# Fitting a nanobody to a nuclear transport factor 2 family protein

The surface this nanobody covers combines one side of a helix, several loops, and strands bearing aromatic and small side chains. It belongs to a nuclear transport factor 2 family protein from Streptomyces.

Target sequence: MSHDYQAIVEKFIDVANEADDTRRRALIDALFTEDAEYCDPDAQLVGRDAIDAYLGRLSKNFPPGLSFGLTAKVNGHHDQARFSWQFGRPGAAVAGGTDVIIIEGQRVKRLHAFFN

Starting nanobody: QLQLVETGGGLVKPGGSLRLSCVVSGFTGRNYIMAWVRQAPGKELEWVSSINGLSGVKYYEDSVKGRFTISTDNAKNTLYLQMSSLKPEDTAVYYCARLSFDIDEEQLFHWGQGTQVTVSS

Predicted structure:
Amino acid sequence: MSHDYQAIVEKFIDVANEADDTRRRALIDALFTEDAEYCDPDAQLVGRDAIDAYLGRLSKNFPPGLSFGLTAKVNGHHDQARFSWQFGRPGAAVAGGTDVIIIEGQRVKRLHAFFN
Amino acid sequence: QLQLVETGGGLVKPGGSLRLSCVVSGFTGRNYIMAWVRQAPGKELEWVSSINGLSGVKYYEDSVKGRFTISTDNAKNTLYLQMSSLKPEDTAVYYCARLSFDIDEEQLFHWGQGTQVTVSS
């Protein structure tokens, strides 16, 4: 089975950068399964409510001009994809990482994030 | 309470060197980014360099790459910026900054009061 991995991951980057509560929640409802799991070194979350609260706290507090962006084309197969990102200004990263997502029904079921 | 105190700024001639230090107290959490950020007169903040305190991975803005080196001494809770081949364009207030994505942190981003670096003949 094949998905549009690039589109799914780009929507996640949009979610991560969206500071408006209403727009972010709508994006999350479209992108994540109801019982989605989100795991990075600092958080292990289940469900849209928890993911929304965490990502909202981050995006509302980004230093001016800094945001998440993809650093390479998304690599996906079957029901999973891996992508690399930076946090910073375009071309001027201050942090980076690599995430894996598991896809269920064209939505993100699990996301596992590692910081570089 | 988290505190970031920068030292080591001063006046230096073009081509000279300075070492900035930042002593961090009240720091908690496991995953964090320490950074040097600068602001020249009339300019926006510029992220100069950063280091992941856990992995040691470093980033540099293009204009300082090869001239500046970021490092940490975790035993002393100190962040450094070794600056060499300084140019008048490096004149700025330099801030030590901490960025944490930890869910248990109240604030994502903190920085100190800054230290002045002036590169002039």

All structures and binding effects here are a prediction model's presumably sensible guesses, and none has been measured.

Each variant is built on the best design so far, the baseline, and compared with it. Changes are always in the nanobody, either in its binding loops (CDRs) or its framework. Numbering runs sequentially along each chain and follows no antibody scheme.

## Y to F at position 59, D to Y at position 102

Q: What if CDR2 loses a hydroxyl and CDR3 gains a ring?

A: The variant is far less likely to bind, by the model. F59 still lies along target A93, V94 and A95 but cannot hydrogen-bond to the backbone of target G96. Y102 loses a backbone hydrogen bond to target R57, and nanobody I33 leaves target A95. Either change could be responsible.

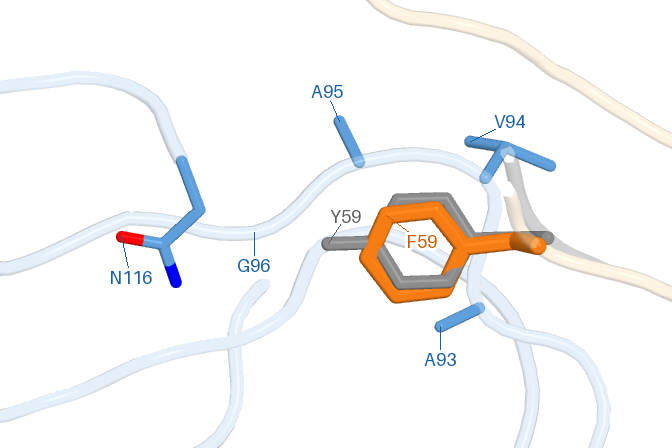
Y to F at position 59, with the old side chain gray, the new one orange, and target A93 to G96 and N116 blue. The close-ups each come from a single predicted structure, whose polar contacts are dashed; the text goes by what most predictions agree on, which may be fewer bonds.

## Y to F at position 59, D to Q at position 102

Q: How does the same phenylalanine fare with glutamine at 102?

A: The model rates binding less likely. Q102 preserves the aspartate's contacts with target D42 and R57, while F59 loses target V94 and G96. That suggests the cost lies at 59.

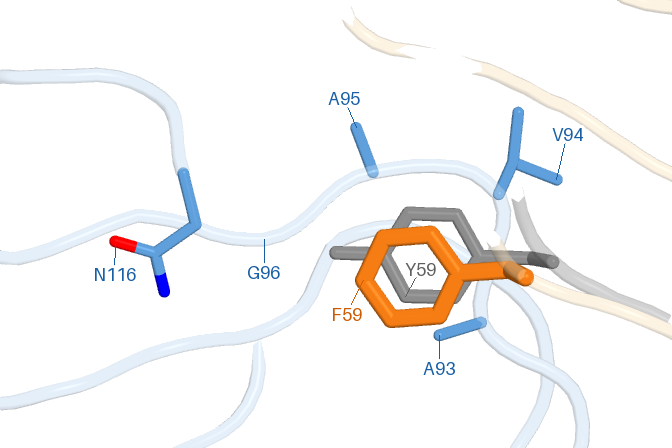
Y to F at position 59, beside target V94 and G96.

## N to D at position 52, F to I at position 101

Q: What about an acid in CDR2 and isoleucine in CDR3?

A: Predicted binding becomes far less likely, and the nanobody cannot be placed reliably. In the baseline, N52 hydrogen-bonds to the backbone of target N116, and F101 nestles among target L58, F68, F87 and F115. Isoleucine may underfill that pocket, though the new charge could also matter.

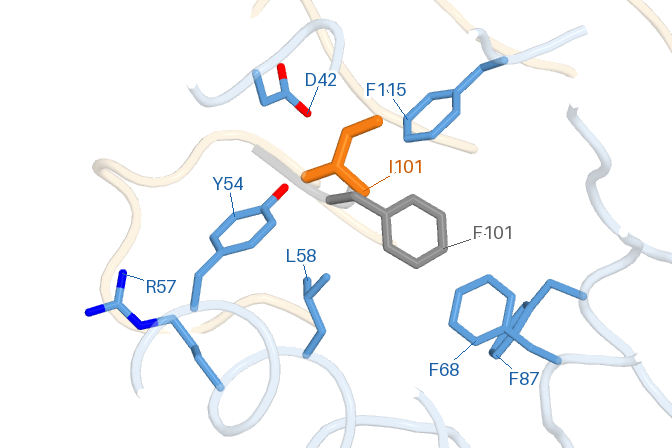
F to I at position 101, among target L58, F68, F87 and F115.

## Y to L at position 59, E to Y at position 105

Q: Suppose CDR2 trades tyrosine for leucine while CDR3 acquires a tyrosine?

A: By the model, this variant is much less likely to bind. L59 loses target V94 and G96, and nanobody D102 loses its bond to target R57. E105 only grazes that arginine, and Y105 finds no lasting partner.

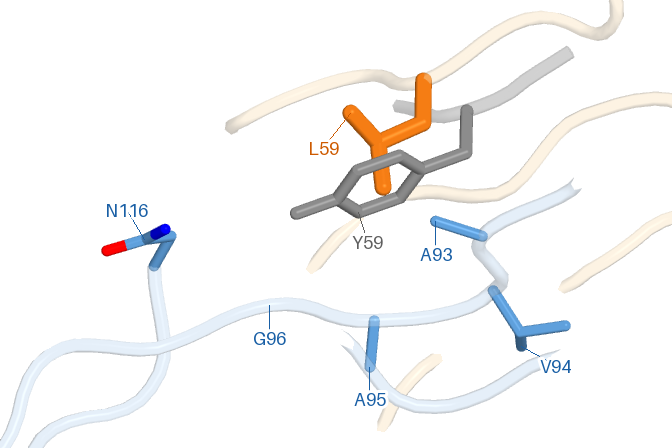
Y to L at position 59, beside target A93 to G96.

## D to R at position 102

Q: What does reversing this CDR3 charge do?

A: The modelled likelihood of binding stays about the same, so D102 remains. Arginine removes a like-charge pairing with target D42, still touches it, and keeps the backbone bond to target R57. The repulsion apparently costs little.

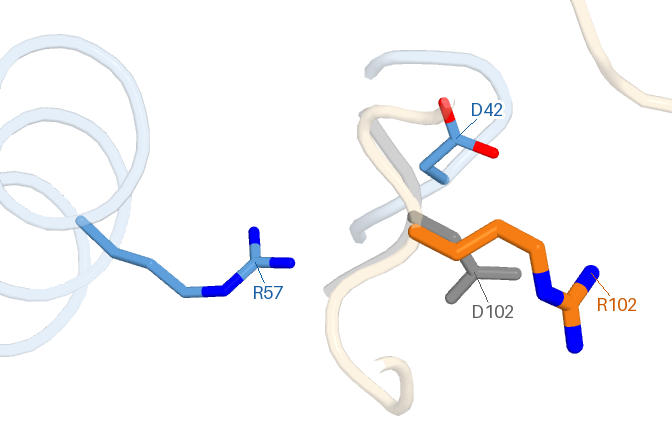
D to R at position 102, near target D42 and R57.

## S to Y at position 50, F to K at position 101

Q: What comes of a ring in CDR2 and a lysine in CDR3?

A: Binding is far less likely in the model, which finds no convincing arrangement. Little S50 normally sits against target V94 and hydrogen-bonds to its backbone. Tyrosine may crowd that spot, while lysine would bring a charge into the target's oily pocket.

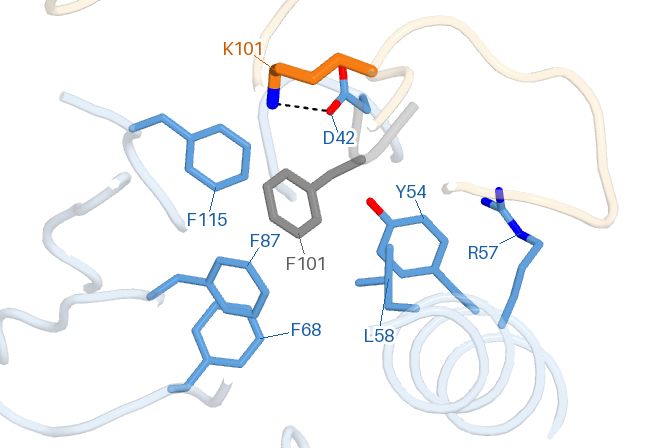
F to K at position 101, among target F68, F87 and F115.

## F to W at position 101, I to P at position 103

Q: How does CDR3 take a larger ring and a proline?

A: This variant is more likely to bind, by the model, and becomes the baseline. W101 keeps target L58, F68, F87 and F115, though a backbone bond to target Y54 goes. P103 stays against Y54 and trades target A43 for D42. Tryptophan may fill the pocket more fully and proline may stiffen the loop, but their effects are not separated.

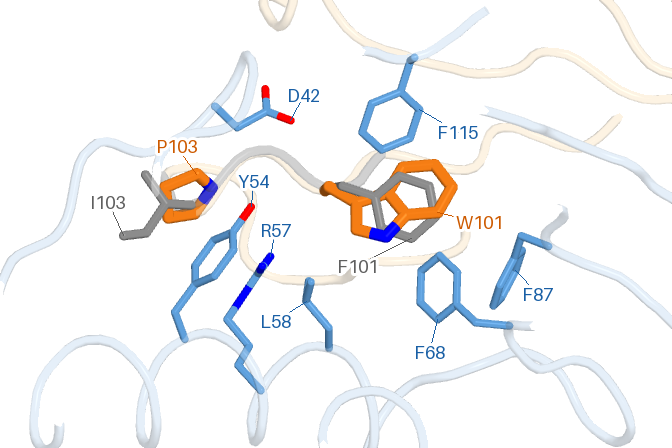
F to W at position 101 and I to P at position 103, with target Y54, F68, F87 and F115.

## L to M at position 99, L to F at position 108

Q: What if these CDR3 leucines become other hydrophobic residues?

A: The model finds binding much less likely. M99 keeps target F87 but loses P63, while F108 meets target L58 and N61 as leucine does. The backbone bond to target R57 shifts from nanobody D102 to P103. These modest differences do not readily explain so large a drop.

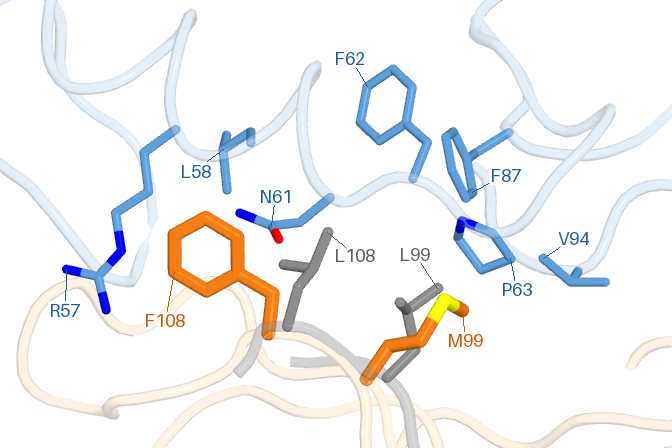
L to M at position 99 and L to F at position 108, with target L58, N61, P63 and F87.

## S to T at position 55

Q: Does an extra methyl group in CDR2 matter?

A: The variant is predicted to be about as likely to bind, and S55 stays. Threonine keeps the hydrogen bond to the backbone of target N116 and also leans on that residue, to no evident benefit.

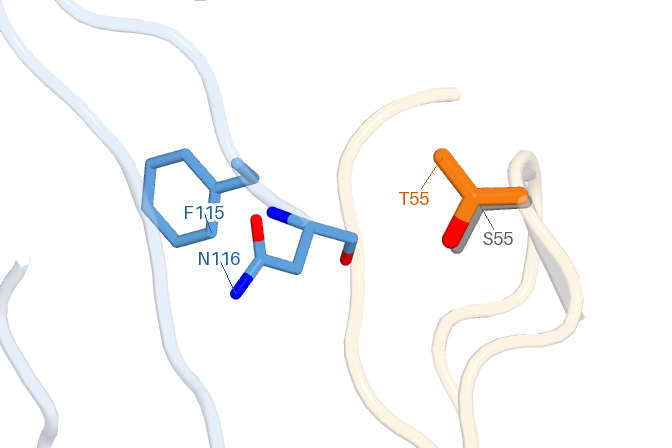
S to T at position 55, beside target F115 and N116.

## W to F at position 101, D to N at position 102

Q: What if phenylalanine returns to CDR3 beside a neutral amide?

A: The model sees little difference, so the baseline holds. F101 retains the target's pocket phenylalanines and swaps target L58 for A95. N102 loses the backbone bond to target R57, which gains a salt bridge with nanobody D104. Gains and losses may cancel.

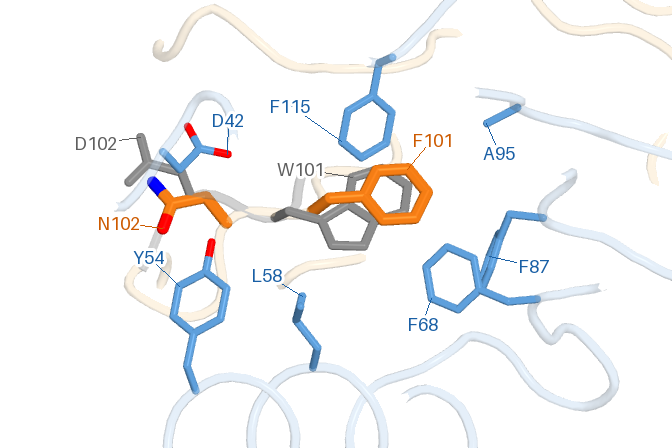
W to F at position 101 and D to N at position 102, with target D42, F68, F87 and F115.

## Y to F at position 59

Q: What happens when only this CDR2 hydroxyl goes?

A: Binding becomes less likely, by the model. The ring still covers target A93, V94 and A95, but the baseline's hydrogen bonds to target G96 and N116 vanish. With nothing else changed, those bonds are the probable reason.

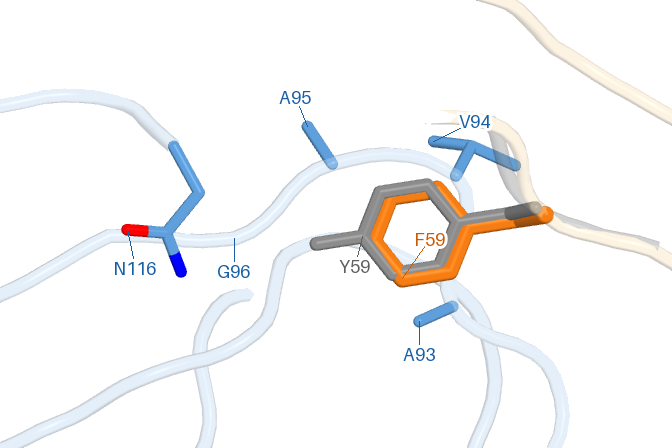
Y to F at position 59, near target G96 and N116.

## Y to W at position 59

Q: And a larger ring in the same place?

A: The model makes binding far less likely and offers no dependable placement. Tryptophan lacks the hydroxyl that reaches target G96 and N116, and may be too bulky to lie along the strand.

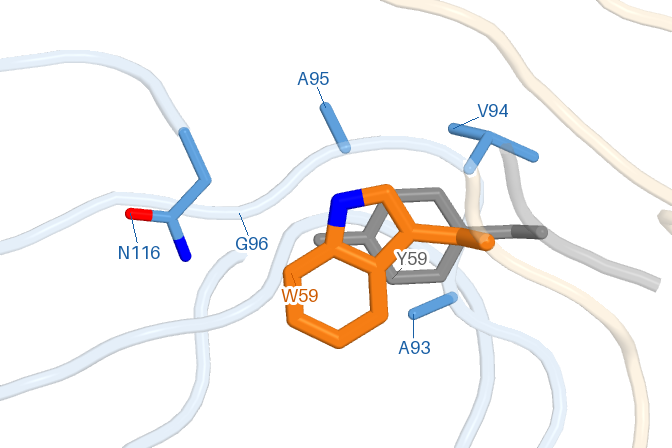
Y to W at position 59, beside target A93 to G96 and N116.

## L to F at position 99

Q: How does an aromatic ring fare at this CDR3 site?

A: Predicted binding is more likely, and F99 joins the baseline. It keeps target P63 and F87 and adds F62, plausibly because a broad ring covers more of this hydrophobic patch. Its neighbours adjust too: nanobody F109 reaches target P64, while W101 leaves target L58.

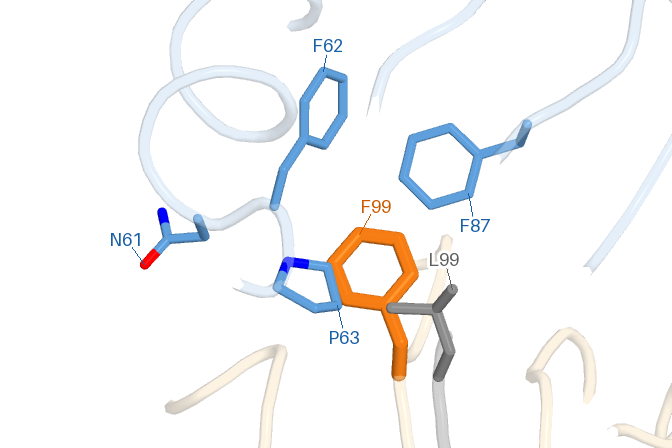
L to F at position 99, with target F62, P63 and F87.

## Y to V at position 59, F to R at position 99

Q: What if rings in CDR2 and CDR3 give way to valine and arginine?

A: The variant is far less likely to bind, by the model, and its position on the target is uncertain. Valine cannot make tyrosine's bonds to target G96 and N116, and arginine probably suits the nonpolar target F62, P63 and F87 poorly.

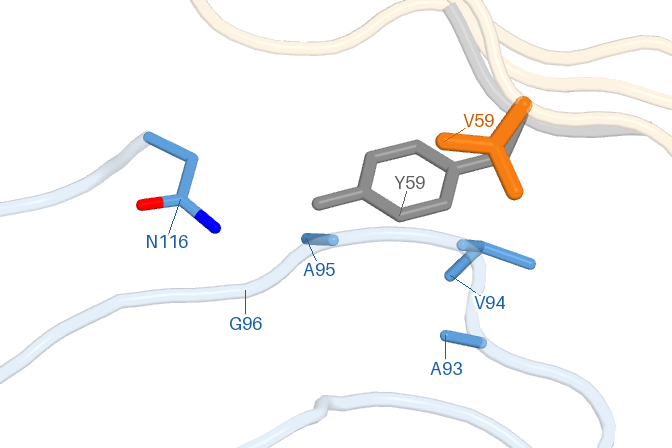
Y to V at position 59, overlaid on the earlier design's pose beside target A93 to G96.

## S to K at position 50, S to G at position 55

Q: How do lysine and glycine compare with these CDR2 serines?

A: They leave binding much less likely in the model, with no trustworthy complex. Both changes remove hydroxyls that bond to target backbone, at V94 and N116 respectively. Lysine may also be too long for its site.

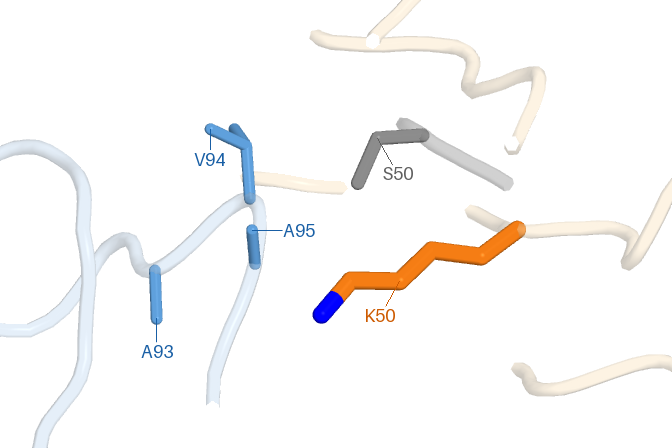
S to K at position 50, beside target A93, V94 and A95.

## S to W at position 50, P to M at position 103

Q: What about tryptophan in CDR2 and methionine in CDR3?

A: The model judges binding far less likely and settles on no clear fit. Tryptophan may collide with target V94, where serine fits closely. Methionine replaces a proline resting on target Y54 and R57, perhaps loosening the loop.

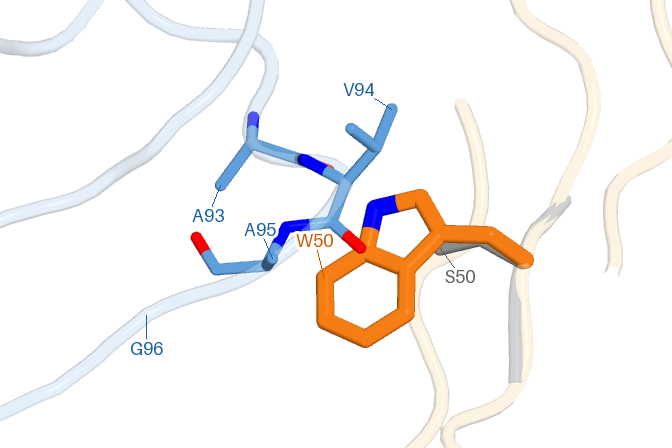
S to W at position 50, overlaid on the earlier design's pose near target V94 and A95.

## D to N at position 102

Q: What does neutralizing this CDR3 acid do by itself?

A: Predicted chances of binding are about level, and the baseline stands. N102 removes the like charge near target D42 but only brushes that residue, while nanobody F99 loses target F87. Again, charge here seems unimportant.

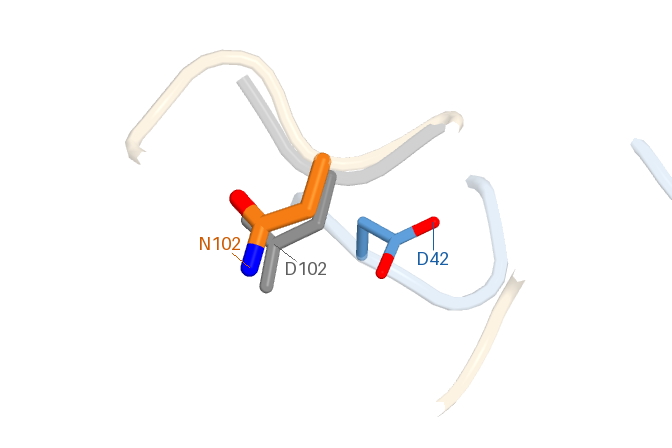
D to N at position 102, beside target D42.

## D to N at position 102, F to L at position 109

Q: And the same amide with a leucine further along CDR3?

A: This pair is more likely to bind, by the model, and both changes are kept. N102 rests against target D42, and L109 keeps target P63 but releases P64. Nanobody N31 regains target P41, while F99 loses target F87. Since N102 alone makes little difference, L109 appears to matter, at least in this pairing, though the contacts do not show why.

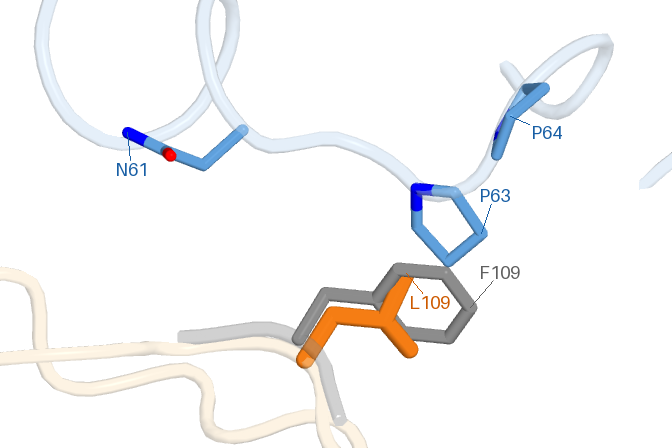
F to L at position 109, with target N61, P63 and P64.

## The resulting design

The best design carries F99, W101, N102, P103 and L109, all in CDR3. The model is confident in its interface and rates it far more likely to bind than the start.

Final nanobody: QLQLVETGGGLVKPGGSLRLSCVVSGFTGRNYIMAWVRQAPGKELEWVSSINGLSGVKYYEDSVKGRFTISTDNAKNTLYLQMSSLKPEDTAVYYCARFSWNPDEEQLLHWGQGTQVTVSS

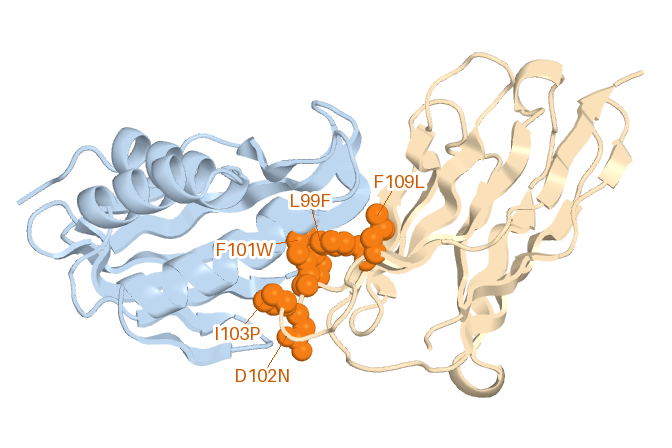
The whole final complex, with the target pale blue, the nanobody pale orange, and side chains that differ from the start as orange spheres.

## What this target wants from a binder

Along the target strand from A93 to G96, and at target N116, the predictions favor CDR2's original hydrogen bonding. The clearest case is Y59, where even removing the hydroxyl hurts. Position 55 accepts serine or threonine, and position 50 seems to need a small residue like serine, though larger ones appear only in paired changes.

On the target's hydrophobic surface, the predictions favor CDR3 aromatics: tryptophan or phenylalanine at 101 for target F68, F87 and F115, and phenylalanine at 99 for target F62 and P63. Proline at 103, introduced together with W101, and leucine at 108 lie against the target helix, while leucine at 109 and framework W47 meet target P63. Position 102 tolerates negative, neutral or positive side chains.

The predictions argue against replacing Y59 and, on the weaker evidence of paired changes, against bulk at 50, a nonaromatic residue at 101, or a positive charge at 99 or 101.